Side-chain swaps in a minibinder against a Rhodanobacteraceae DUF3887 domain-containing protein

Target sequence: MKQAIPFILPAMLMAFGSAQAQTAPAQQPAQSSQQAPQQAPAPTPASAEQTASCGGAVNKALTAMDKGDFNGATQSFDPNGKPTSDKLQQAWGALTQQYGKAKSIGGADKGQMVQGYTVVLVPMQFDKGKVGAEAACGVNGQLVVLRFGLMPNAAGSKS

Starting binder, 89 residues: MSIIDRLRKKFRKYREYRIRNAKGDEFVVVGYDGVFFIYNPKTKELFITIEMSDKFKERIIRFLKRYGKSDSSSFFFFLFLRLLLRDLD

This is the structural model for those sequences.
């Protein structure tokens, strides 16, 4: 997955080319500063600012859940459709029942941009293994997805 | 008692899906209004996804059918979010 996105629209953004359809699709995508990736699976690094903003929101939510403050944890989420504190409590409770207690919560690094979202991974140490909190944040740095799962033990032997 | 059994007892209503792909991998998915618990009965690993809405249910099922691997948690975790977000629109 090394290649940059082949822009299907580069001709649309150039001045004159009769080589492309003249019809700009809806949403006036030409007016966006950078075109959203089109069939571009390759990860793009997030800026340090985007990584810190999203990572901070994740750390705040995780720390709150670890203290039993599930109402506080909801504050990290985009208010449009954020989870209820009951949902966070059930998710965290299931995590701790499965993997034991959280012993440490790491920081985010190496944020990536995916479809306009900042994606970060926050490693955590639990009694029964290393658990990753992977999150996606919108442009405002608020969570829209938060996931938990056991992190791999081996560095990169499988994708 | 598995974590899935405890979830069933704690919630009055949720949907349970048993997903088997062509490779014979099996997963149990329990959906609860924006929270999805994905359990691998072979490894006893639990994955949890919290989202803004129920948009991801079909995508989770489709992902498990295409990319699920019952013997590897690392592939399942890191690839999933990228594919999930890619299909969001």
């Amino acid at each position: 997955m090394k290649q940059a996105i082949p822009f299907i629209l580069p001709a649309m953004l150039m001045a004159f080319g009769s080589a492309q359809a003249q019809t700009a699709p809806a949403q006036q995508p030409a007016q966006s500063s950078q075109q959203a990736p089109q069939q571009a699976p390759a990860p793009t690094p997030a800026s340090a600012e985007q990584t810190a903003s999203c990572g901070g929101a994740v750390n705040k939510a995780l720390t709150a859940m670890d203290k039993g403050d599930f109402n506080g944890a909801t504050q990290s989420f985009d208010p449009n459709g954020k989870p209820t504190s009951d949902k966070l409590q059930q998710a965290w409770g299931a995590l701790t029942q499965q993997y034991g207690k959280a012993k440490s919560i790491g920081g985010a690094d190496k944020g990536q941009m995916v479809q306009g979202y900042t994606v970060v991974l926050v490693p955590m140490q639990f009694d029964k293994g290393k658990v990753g909190a992977e999150a996606a944040c919108g442009v405002n740095g608020q969570l829209v997805v938060l996931r938990f799962g056991l992190m791999p033990n081996a560095a990169g032997s499988k994708s | 008692m598995s974590i899935i059994d405890r979830l069933r007892k704690k919630f009055r209503k949720y949907r349970e899906y048993r997903i088997r792909n062509a490779k014979g991998d099996e997963f149990v998915v329990v959906g609860y209004d924006g929270v999805f618990f994905i359990y691998n009965p072979k490894t006893k690993e639990l994955f949890i996804t919290i989202e803004m809405s129920d948009k991801f249910k079909e995508r989770i099922i489709r992902f498990l059918k295409r990319y699920g691997k019952s013997d590897s948690s690392s592939f399942f975790f890191f690839l999933f979010l990228r594919l999930l977000l890619r299909d969001l629109d």

The site centred on a target strand, V144 to L150, which paired backbone to backbone with the binder's fourth strand. On one side, a target helix running from K87 to Y99 met the binder's sheet and first helix. On the other, the binder's third helix lay across a largely hydrophobic target sheet that included Y117, L121 and V145.

All structures and outcomes here came from a model's predictions, not from measurement. Each mutant was made from, and compared with, the best design so far, called the template.

1. R6E was predicted to strengthen binding. In the binder's first helix, arginine had rested against target Q97, whereas glutamate hydrogen-bonded to it. A carboxylate is a good acceptor for a glutamine amide, which may explain the gain, although the binder also shifted and its T49 gained a hydrogen bond to target R147. This mutant became the template.

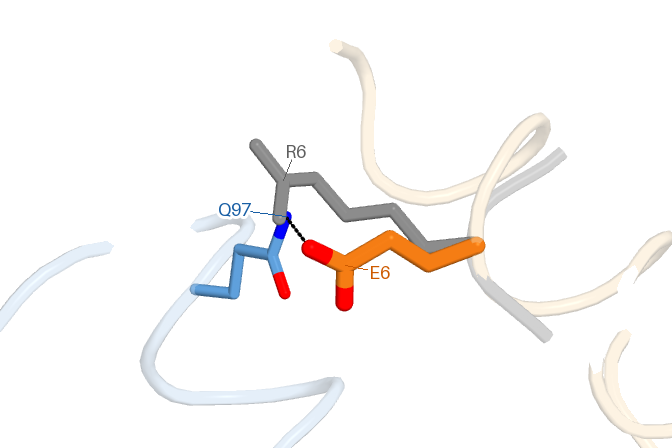
R6E beside target Q97, with the old side chain gray, the new one orange and target residues blue. These views use one predicted model apiece and draw its polar contacts as dashes; the discussion ignores those that don't recur across predictions.

2. L46I/D89S was expected to hurt greatly. Binder L46, in the fourth strand, had touched target A94, Q98 and Y99, while D89, at the chain's end, only grazed target Q115. The mutant could not be placed reliably on the target. Isoleucine branches closer to the backbone and may have fitted poorly against the helix, but neither swap was tested alone.

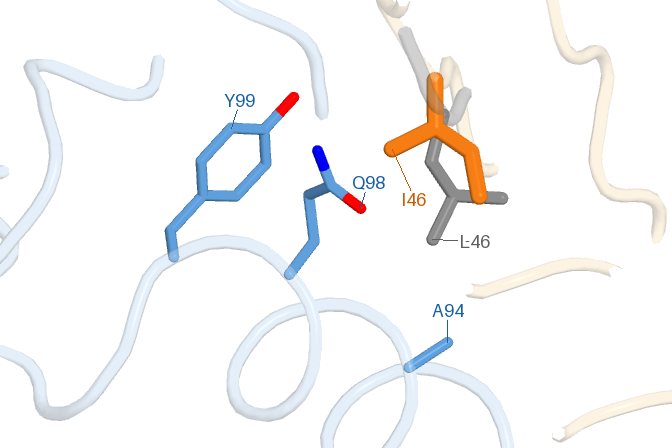
L46I with target A94, Q98 and Y99.

3. With R82I, the modelled interaction got much weaker. Arginine had reached from the binder's third helix to target P43 and V114, whereas isoleucine found no lasting partner. The binder moved, separating its M52 from target V144 and its F78 from target L121. A short, branched side chain perhaps lacked the reach or polarity suited to this position.

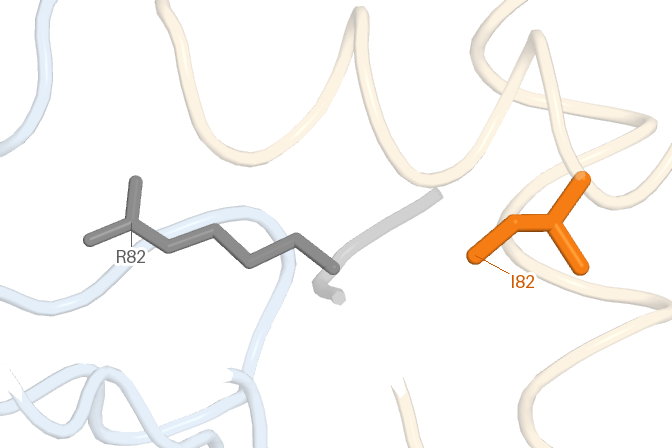
R82I, with the old binder laid onto the new pose and no target residue close enough to draw.

4. F77K/R82I was computed to be unfavorable. Binder F77, in the third helix, had covered a broad patch including target L121, E134, R147 and G149. Lysine held none of it, and binder I82 only brushed target V145 in a shifted pose. Losing the ring plausibly cost packing, yet the pair did less harm than R82I alone, which the contacts did not explain.

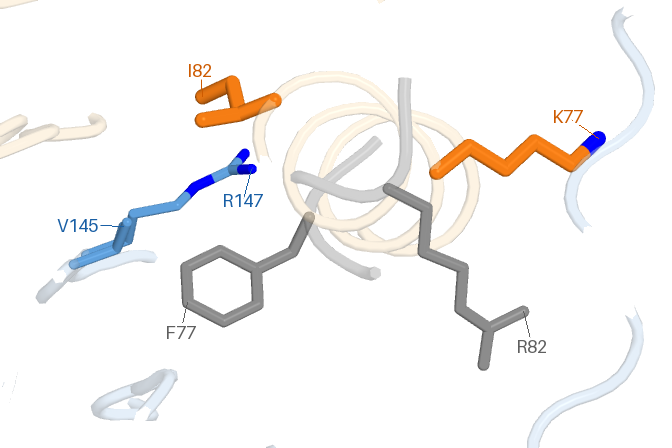
F77K/R82I with target V145 and R147, the old binder laid onto the new pose.

5. F37H was expected to be a far weaker binder. The phenyl ring, on the binder's third strand, had lain against target A91 and A94, and with histidine no dependable pose emerged. Alanine side chains offer no hydrogen-bond partners, so a smaller, polar ring was probably a poor match for this face of the helix.

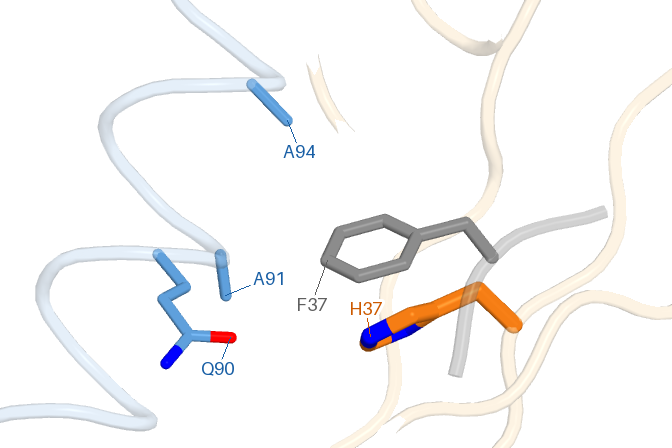
F37H laid onto the earlier pose, with target Q90, A91 and A94.

6. E45I/I48N was predicted to weaken binding sharply. Both positions lay in the binder's fourth strand. E45 had been marginal, but I48 had packed among target A91, A94, L95 and F148 and paired with the backbone of F148. The mutant's placement was uncertain. Burying an amide in that hydrophobic cluster seemed the likelier cause, though the swaps were not separated.

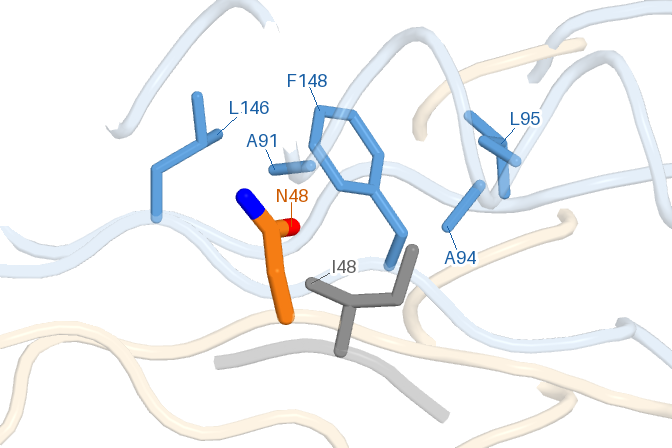
I48N laid onto the earlier pose, with target A91, A94, L95, L146 and F148.

7. K44V/R62N was expected to hurt. Binder position 44, in the fourth strand, kept its backbone hydrogen bond to target Q98, and position 62, in the second helix, had no stable target contact before or after. The pose shifted and binder T49 lost its hydrogen bond to target R147, suggesting an indirect effect that could not be assigned to either swap.

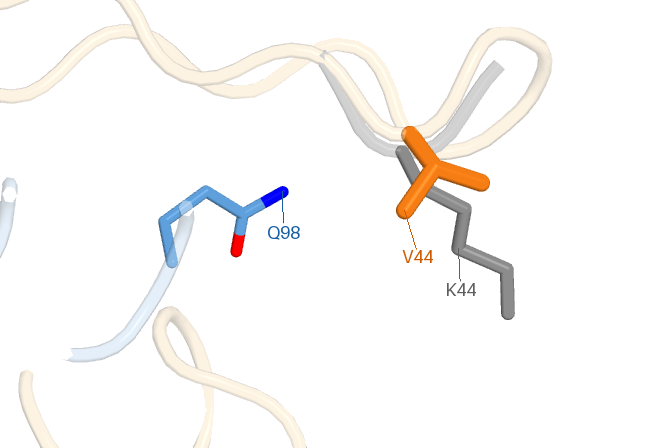
K44V with target Q98, the old binder laid onto the new pose.

8. F56M left the modelled interaction about the same. Phenylalanine in the binder's second helix had touched target V145, and methionine did not hold that contact, which therefore seemed to contribute little. The template kept F56.

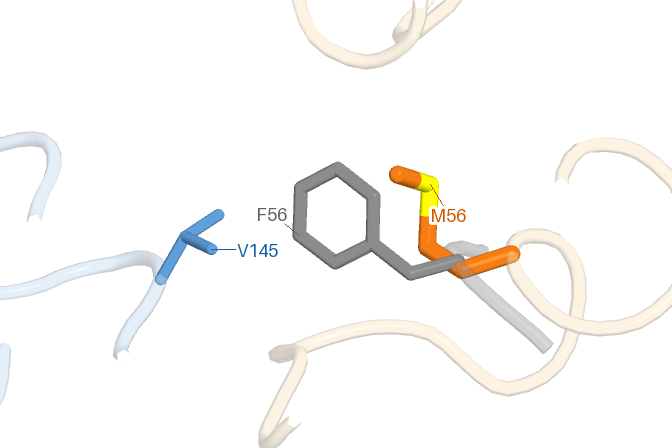
F56M with target V145.

9. M52T/L79R was computed to be favorable. In the loop after the binder's fourth strand, threonine kept methionine's contacts with target G81 and V144, including the backbone pairing with V144, but gave up target D78 and N80. A small polar residue may have suited that polar loop better. Binder position 79, in the third helix, engaged the target in neither form, but nearby L81 gained a contact with target R147, so either swap could have contributed. Both entered the template.

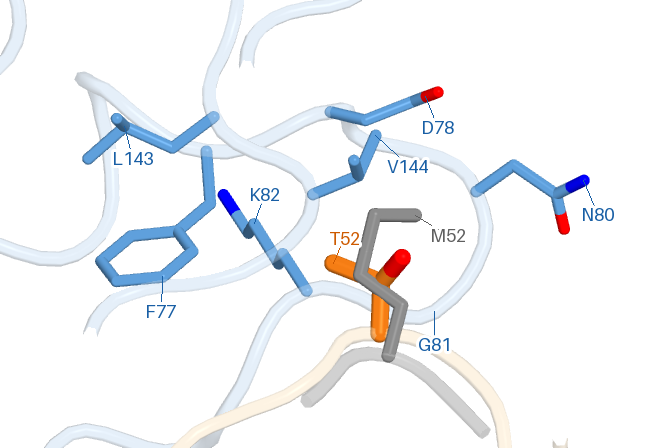
M52T with target D78, N80, G81, V144 and their neighbours.

10. R82Q was predicted to make little difference to binding. Glutamine kept the contact with target V114 while losing target P43. Set beside R82I, this suggested that binder position 82 could do without a positive charge if its side chain stayed flexible and polar. The template retained arginine.

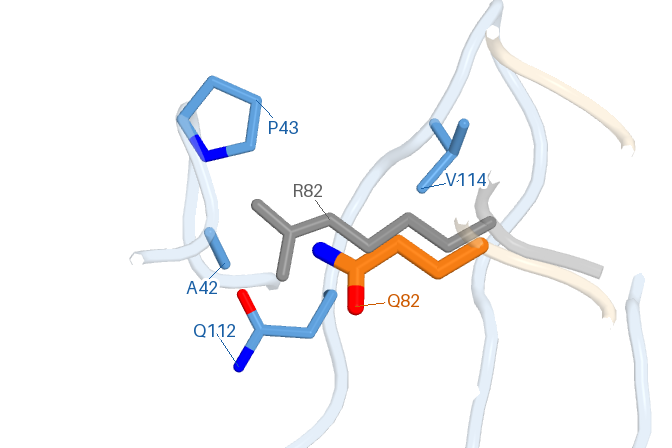
R82Q with target A42, P43, Q112 and V114.

11. F11Y/L88W was computed to be roughly neutral. Tyrosine in the binder's first helix still lay against target Q90 and added a hydrogen bond to it. Near the binder's end, tryptophan traded a glancing contact with target Y117 for one with Q115. The new hydrogen bond may have merely replaced one to water, or the swaps may have offset each other. Neither was kept.

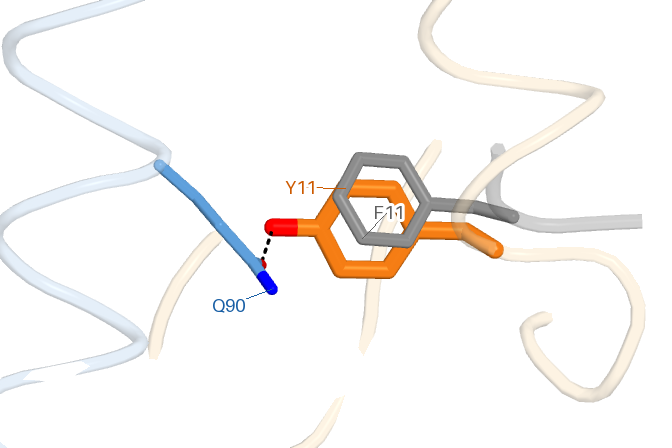
F11Y with target Q90.

12. With S53F, the modelled interaction got stronger. Serine, in the loop after the binder's fourth strand, had made no consistent target contact. Phenylalanine reached target Y117, V144 and V145, and probably helped by covering this hydrophobic patch. Binder L81 and L85 also picked up target V119 and A136, respectively, though L81 lost other contacts. S53F joined the template.

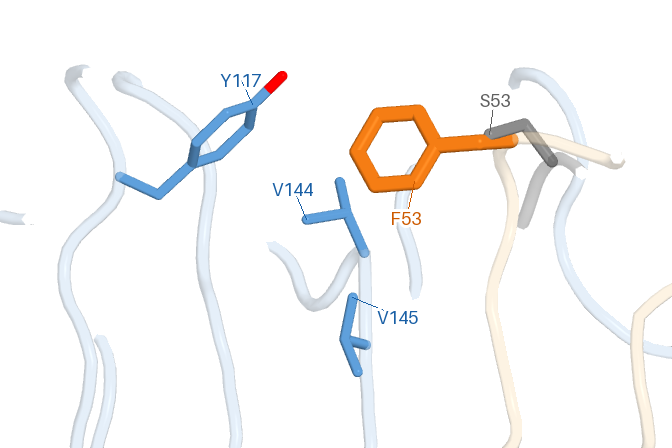
S53F with target Y117, V144 and V145.

13. R86L was expected to be a weaker binder. Just past the binder's third helix, arginine had skimmed target Q115, whereas leucine settled against target V114. Meanwhile binder S74 lost target P152, binder F77 lost target L121, and binder F76 lost a backbone hydrogen bond to target R147. The local gain apparently came at the expense of the helix's other end.

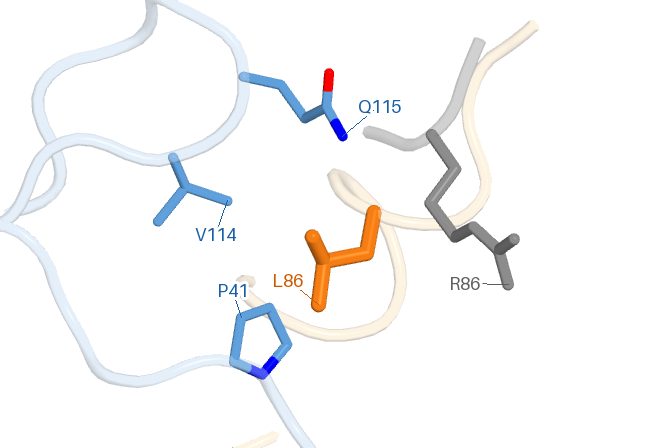
R86L with target P41, V114 and Q115.

14. T49V/R86L was predicted to weaken binding. Valine, similar in shape to threonine, preserved the fourth strand's packing against target R147. Binder L86 again met target V114, and binder S74 and F77 again lost contacts. Since R86L alone had a similar outcome, T49V showed no clear effect of its own.

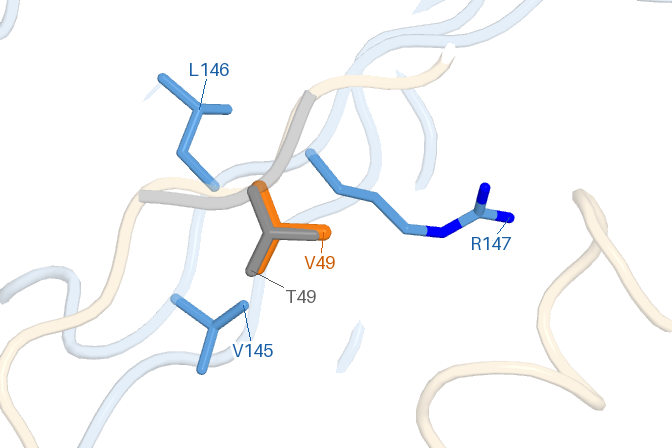
T49V with target V145, L146 and R147.

15. L88A was computed to be strongly unfavorable. Leucine in the binder's tail had leaned on target Y117, and alanine lost that contact. Leucine may have shielded the edge of the hydrophobic patch, but this hardly explained so large a drop, since tryptophan had been tolerated alongside F11Y in an earlier template without touching Y117.

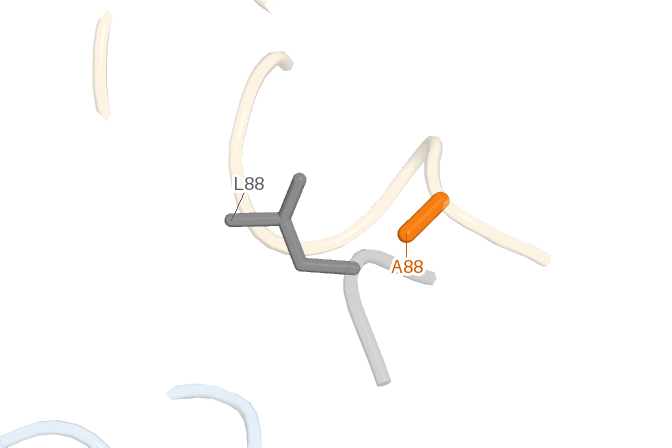
L88A, with the old binder laid onto the new pose and no target residue close enough to draw.

The best design was mutant 12, carrying R6E/M52T/S53F/L79R. It was expected to be a far stronger binder than the starting design, and its interface was predicted with confidence.

Final sequence: MSIIDELRKKFRKYREYRIRNAKGDEFVVVGYDGVFFIYNPKTKELFITIETFDKFKERIIRFLKRYGKSDSSSFFFFRFLRLLLRDLD

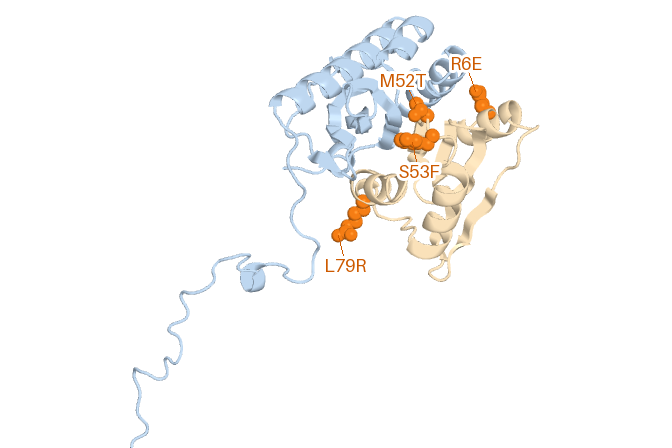
The final complex, with the target pale blue, the binder pale orange and side chains that differ from the start as orange spheres.

The predictions favored a binder that paired with the target's strand through the backbones of binder I48, I50 and T52, and faced the target helix with hydrophobic side chains at F37, L46 and I48. Over the target sheet, they favored an aromatic ring at binder position 53, probably another at 77, a flexible polar residue at 82, and more bulk than alanine at 88. Binder E6 suited target Q97, while T52 and R79 were supported only as a pair. The predictions argued against histidine at binder position 37, isoleucine at 82 and leucine at 86 and, from paired swaps only, against isoleucine at 46 and a polar side chain at 48.